Designing a minibinder against a bacterial DUF3883 domain-containing protein

The target was a DUF3883 domain-containing protein from bacteria.

Target sequence: MGELGEELVLNYEKWRLDQAGKSSLAERVEWISKVQGDGAGFDILSRNANGTDRYIEVKTTKLGELTPIYITRNELSFSQAKAEQYHVYRVFQFATKPKLFTKCGSLDRIGRLEAVEWVGRW

Starting binder: RDITLIDAEEGDNLKITVRINGKIYSFVLGPDLTDEERRRNAKVRAAIHKAVKDVAEEEKRRGRYSYGLAFLAQLFGDDDEEEKREVLEALR

Structure prediction before any mutation:
């Protein structure tokens, strides 16, 4: 399910850039989470039309738009370091009539975070 | 028979304008759709679904595929996973 949501976003990004006359940028869109796994802090490396990097985190659910997302510390830290280029693409109702919205900014600014899991250390 | 992205306005909602076989459609994806936006999306859904199926069959026969077709097929296709899979496979 998550991989199909990532593929939907990948196709949209390539189409967006190609139709803007940026076919070379469209060809350089990378599916980071599939190629490198989850350690990078985002799923898809795309580009803004001006050529700067766009870091995309894809959050997919079969449920409605109000379903919370769960983020890792790595994702939060990356989003804060790259806030002006970090995007969340929220794919929801995926199994029926998929819908999508996007947010740009660090995860703590584009939404309200609530702690639900702690790592305890001595 | 073509599907062309005219405009994509990003933000709290994704607003998309497309041309399909010479006709222009606008729709909005997102969580806080107005009643007007919901009705507009529903009005164009059948036309987009039909256009996507027609274009996909033609592109498949000619060995030509587009990312826009795959994207719209995932958004506006029926709940038929086999059809969605066939479109995505054609992109590879």

All structures and binding outcomes described here were computed, and none was measured.

1. The first candidate combined L14F, G30S, R45A and F71E. Binder L14 had packed against target Y12 and L100, G30 had grazed target F92 and L100, and R45 had rested on target K97. F71, in the second helix, had contacted target L8, N11, Y12 and W15. Predicted binding was far weaker than for the starting design, which remained the reference. No reliable pose emerged. Burying a carboxylate in a largely hydrophobic patch made F71E a plausible cause, though it was not tested alone.

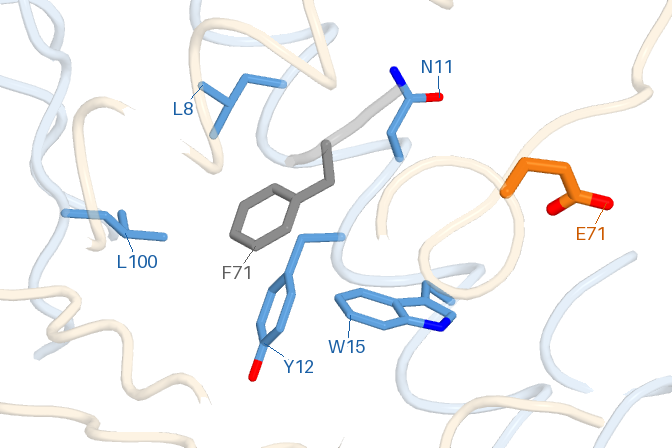
F71E on the reference pose beside target L8, N11, Y12, W15 and L100, with the old side chain gray, the new one orange and target residues blue. Only one of the repeated predictions is pictured each time, with dashes for its possible hydrogen bonds; the text counts only contacts that most of the models share.

2. D78L replaced a binder loop residue that had no steady target contact. The candidate ranked worse and was dropped. Leucine made no lasting contact either, and binder Y67 lost its packing on target N11, suggesting an indirect effect.

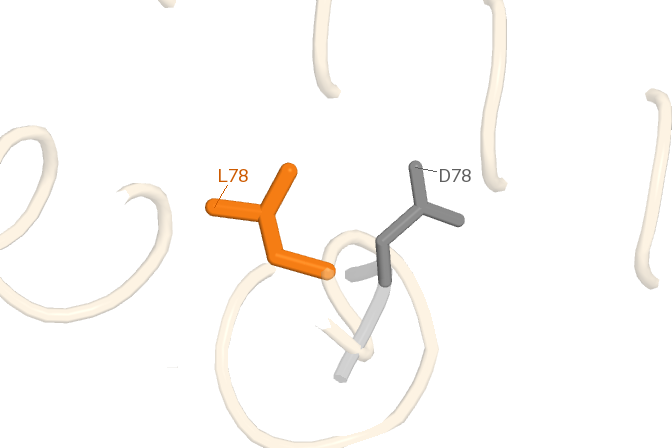
D78L, with no target residue near enough to draw.

3. D79I altered the third helix, where the aspartate had not consistently touched the target. The modelled interface deteriorated. Isoleucine found no partner, and binder R45 was no longer near the like charge of target K97. These contacts did not explain the decline.

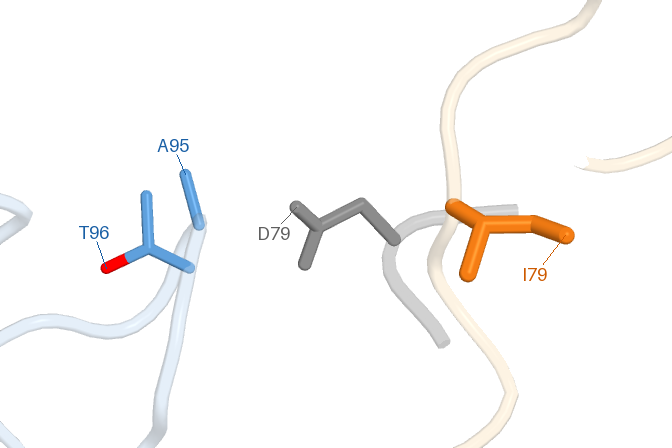
D79I with target A95 and T96.

4. I3V shortened a first-strand side chain that had packed on target W15. This replacement was expected to reduce affinity. Valine lost the contact and the pose shifted: binder V18 left W15 and L5 left target Q19, while new contacts from binder L5, I6 and A8 apparently did not compensate. Isoleucine's extra carbon probably helped seat the strand against the tryptophan.

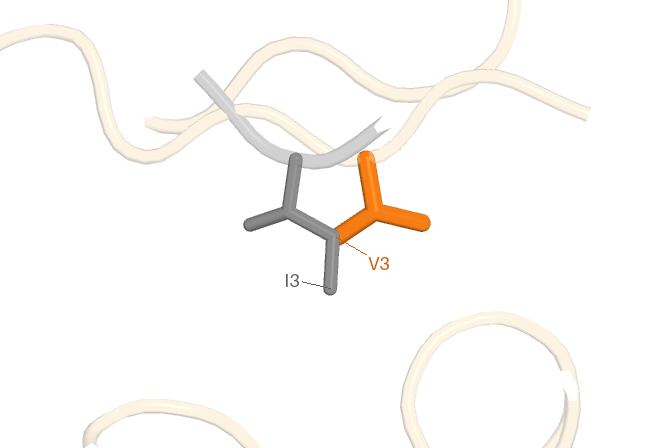
I3V with the old binder overlaid on the new pose and no target residue within drawing range.

5. L14F was next tested alone, at the loop position touching target Y12 and L100. Predicted binding was far stronger, and the candidate became the reference. Phenylalanine kept both contacts and also reached target F101 and T102. Binder E10 gained packing and a hydrogen bond with target Y12, and the backbones of binder L29 and target L100 became hydrogen bonded. The larger ring probably filled the hydrophobic site better and settled nearby segments, a benefit evidently masked in the first candidate.

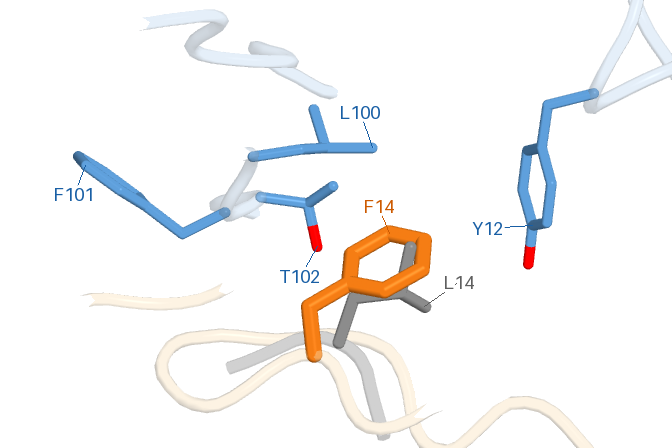
L14F among target Y12, L100, F101 and T102.

6. L5F, E10V, V28A and F71Y came together. Binder L5 had lain against target W15, R16 and Q19, and E10 had formed salt bridges with target R16 and R54. V28 had made a backbone hydrogen bond to target K99, and F71 had covered target L8, Y12 and W15. The candidate ranked far worse, with no dependable pose. Losing the salt bridges was a likely cost, but the effects could not be separated.

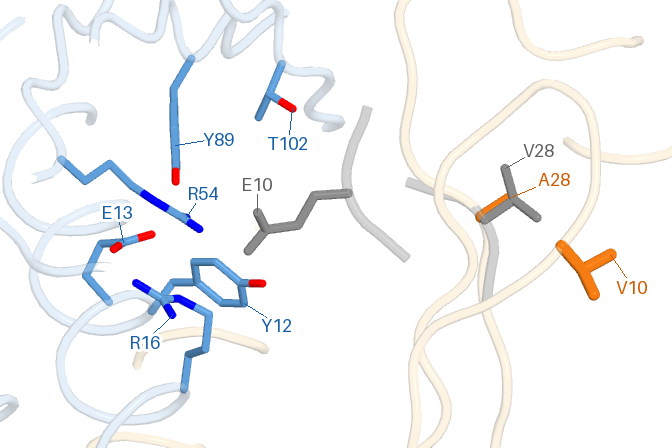
E10V and V28A on the reference pose, with target Y12, E13, R16, R54, Y89 and T102.

7. E10Y alone replaced the loop glutamate that had paired with target R16 and R54 and hydrogen bonded to target Y12. A large loss of affinity was predicted, and the binder could not be placed reliably. Despite nearby target E13, this site appeared to need a negative charge, which the bulkier, neutral tyrosine could not supply.

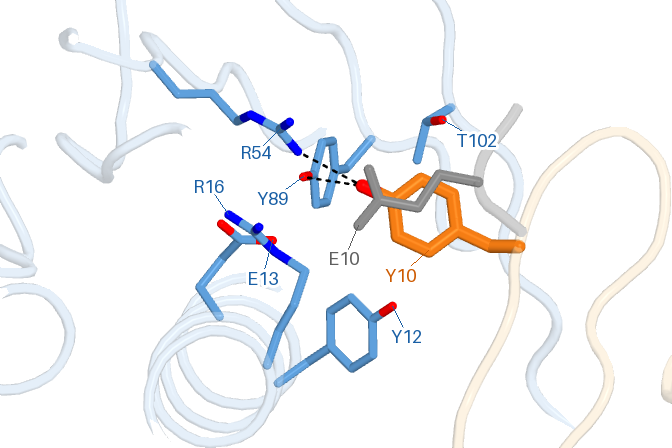
E10Y with target Y12, E13, R16, R54, Y89 and T102.

8. This candidate carried L5Y, E10Q, F71N and L72M. Binder L5, F71 and L72 had all packed on target W15, while E10 had engaged the target's arginines. The modelled interface deteriorated severely, leaving the pose uncertain. Glutamine kept glutamate's shape without its charge, and asparagine removed an aromatic surface; either could have contributed.

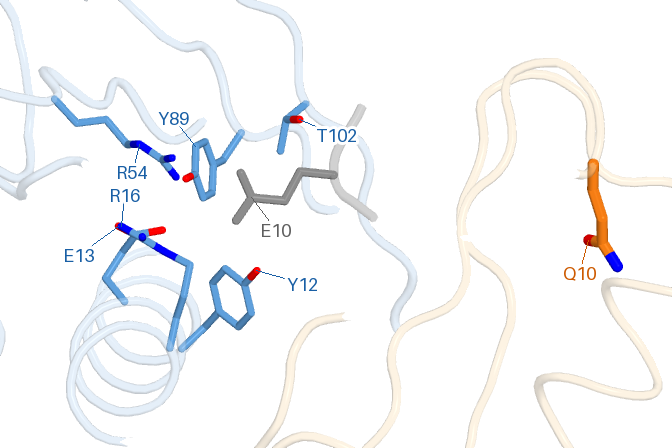
E10Q on the reference pose, near target Y12, E13, R16 and R54.

9. L88F enlarged a third-helix residue that had touched target E7. The ranking was essentially unchanged, so the reference stood. Phenylalanine made no steady contact, while binder F71 gained packing on target L100. The E7 contact seemed dispensable.

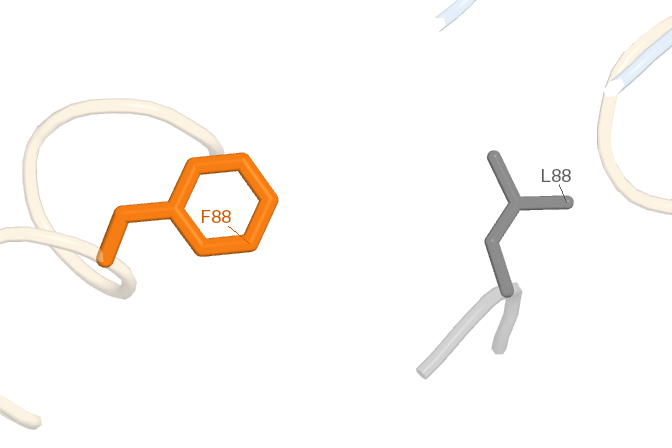
L88F with the old binder overlaid on the new pose and no target residue close enough to show.

10. L5R replaced the first-strand leucine lying against target W15, R16 and Q19. Predicted binding was much weaker, and no trustworthy pose was found. Arginine probably disrupted the nonpolar packing while bringing positive charge close to R16.

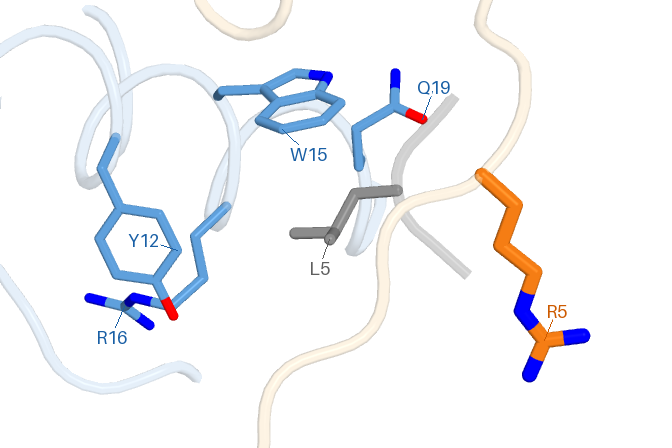
L5R on the reference pose, with target Y12, W15, R16 and Q19.

11. A8F put a ring on the first strand where alanine had touched target Y12. Expected affinity stayed about level, and the replacement was not kept. The ring packed on target R16 instead, and binder E10 lost its packing on Y12, so gains and losses may have cancelled.

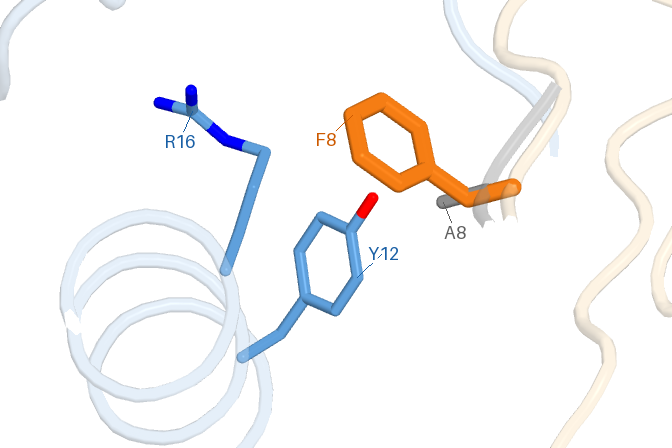
A8F with target Y12 and R16.

12. T4E, A42D, R45Y and Q74T were combined. Binder T4 had brushed target W15 and Q19, and A42 had lacked a steady partner. R45 had packed on target K97 and hydrogen bonded to the backbone of target P98. Q74 had touched target L8 and hydrogen bonded to the backbone of target L4. The candidate ranked worse. Binder D42 formed a salt bridge with K97, Y45 packed on that lysine, T74 contacted target L8 and F94, and E4 made no lasting contact. Losing the hydrogen bonds may have outweighed the gains, though no replacement was isolated.

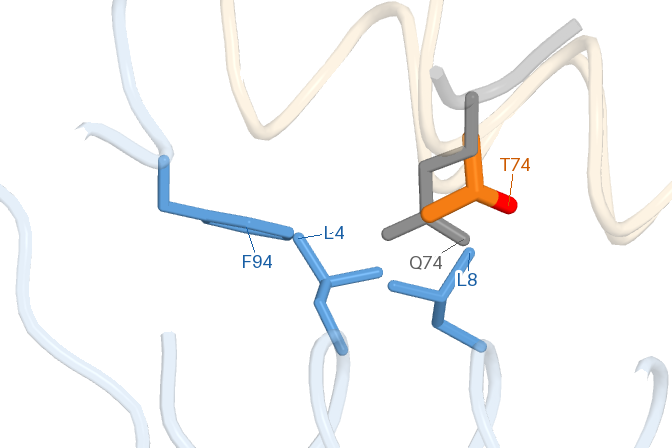
Q74T with target L4, L8 and F94.

13. G11A, G68A, Q74D and L75H followed. The backbone of binder G11 had hydrogen bonded to target T102, and G68 had grazed target W15. Q74 had contacted target L4 and L8, and L75 had packed on target L8 and P98. Predicted binding was far weaker, with no convincing pose. Placing aspartate and histidine against a nonpolar surface was one possible cause.

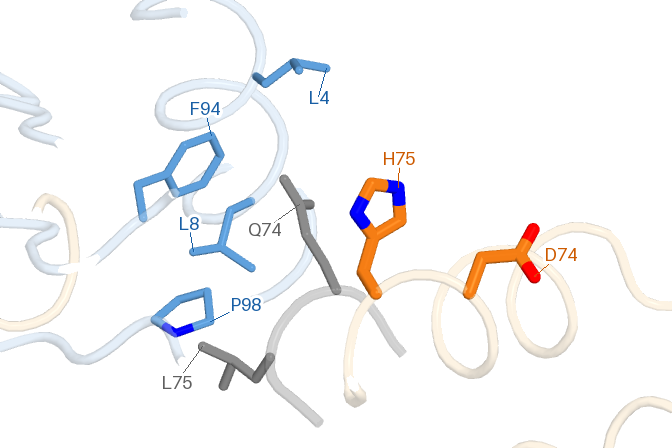
Q74D and L75H on the reference pose, with target L4, L8, F94 and P98.

14. The next candidate carried G11T, N41Y, E58A and Q74K. Binder G11 had bonded to target T102 and Q74 had contacted target L4 and L8. In the first helix, N41 had only skimmed target K99 and E58 had no steady partner. The modelled interface improved, and all four replacements entered the reference. T11 kept the backbone bonds, and binder E10 and D12 added backbone hydrogen bonds to T102. K74 packed on target L8 and F94 without bonding to L4, while Y41 and A58 added no firm contact. Better pairing of the loop with the target strand may have helped, but no single replacement could be credited.

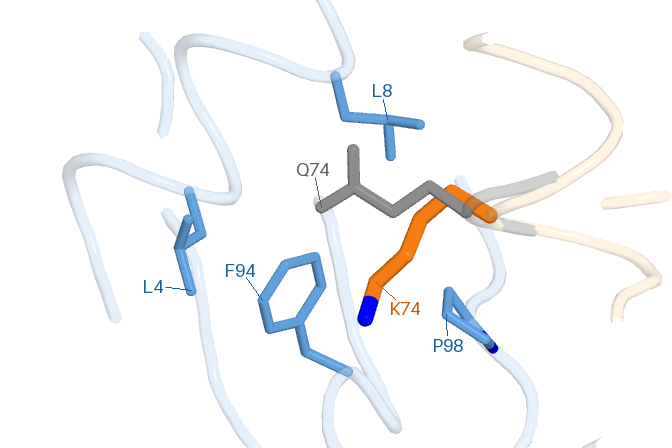
Q74K with target L4, L8, F94 and P98.

15. R45Y alone replaced the first-helix arginine that had packed on target K97 despite their like charges. The candidate ranked far worse and had no reliable pose. Tyrosine had allowed a pose in candidate 12, alongside D42, so its effect probably depended on its surroundings. The contacts offered no clear explanation.

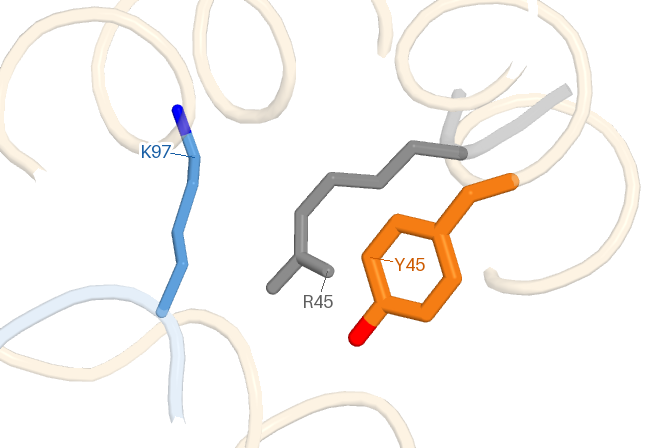
R45Y on the reference pose, beside target K97.

16. D12N, L29D, F71I and L72K were introduced together. Binder D12 had formed a salt bridge with target K103, and the L29 backbone had paired with target L100. F71 had packed on target L8, Y12 and W15, and L72 on W15. The set was expected to reduce affinity greatly, and the binder's placement became uncertain. The missing salt bridge and poorer hydrophobic packing were both plausible causes.

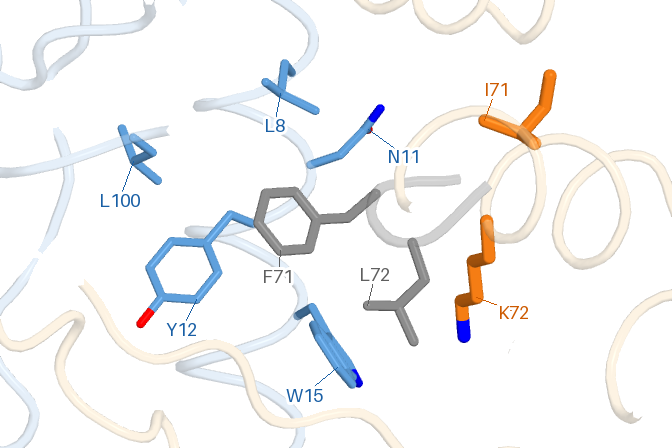
F71I and L72K on the reference pose, with target L8, N11, Y12, W15 and L100.

17. D32F changed a binder loop residue without a steady target contact. Predicted binding was much weaker. Phenylalanine gained no partner, binder D12 lost its packing on target K103, and binder G30 lost a backbone hydrogen bond to target K99. The aspartate may have supported the loop's shape.

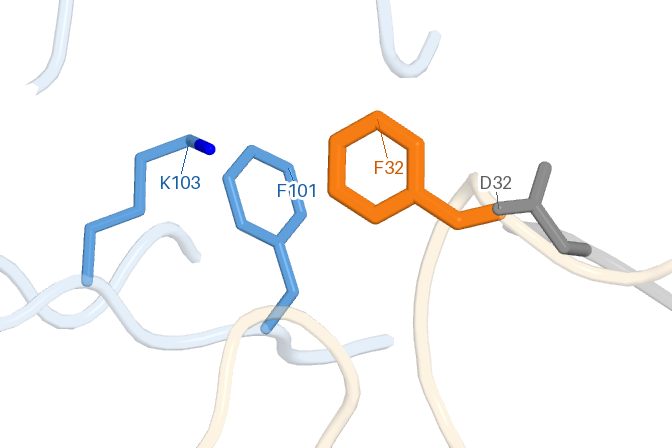
D32F with target F101 and K103.

The best design was candidate 14, which carried G11T, L14F, N41Y, E58A and Q74K. It ranked far better than the start and had a confidently modelled interface.

Final binder: RDITLIDAEETDNFKITVRINGKIYSFVLGPDLTDEERRRYAKVRAAIHKAVKDVAEAEKRRGRYSYGLAFLAKLFGDDDEEEKREVLEALR

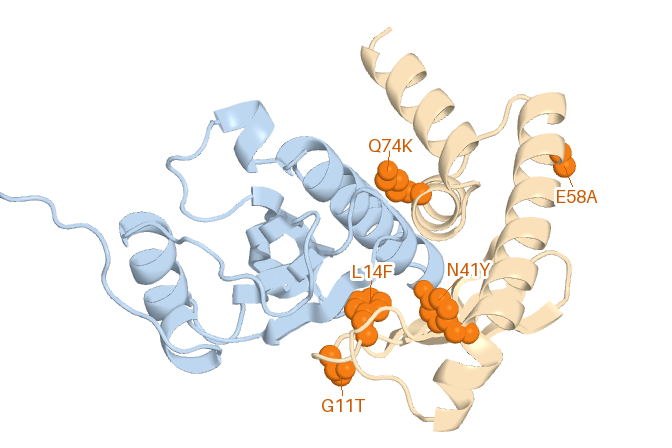
The final complex, with the target pale blue, the binder pale orange and side chains differing from the start shown as orange spheres.

For this target, the predictions favored phenylalanine at binder position 14 against target Y12 and L100, and glutamate at 10 facing target R16 and R54. They favored nonpolar packing around target W15, notably from binder I3 and L5. Binder F71, L72 and L75 covered the patch around target L8 and W15, although they were varied only in combinations. The preferred design also paired binder residues 10 to 12, 29 and 30 with the target strand from K99 to T102 through backbone hydrogen bonds, and set binder D12 against target K103. The predictions argued against removing the charge at binder position 10, shortening I3, putting arginine at 5, or exchanging R45 for tyrosine. They also disfavored hydrophobic replacements of binder D32, D78 and D79, even though those aspartates made no steady contact with the target.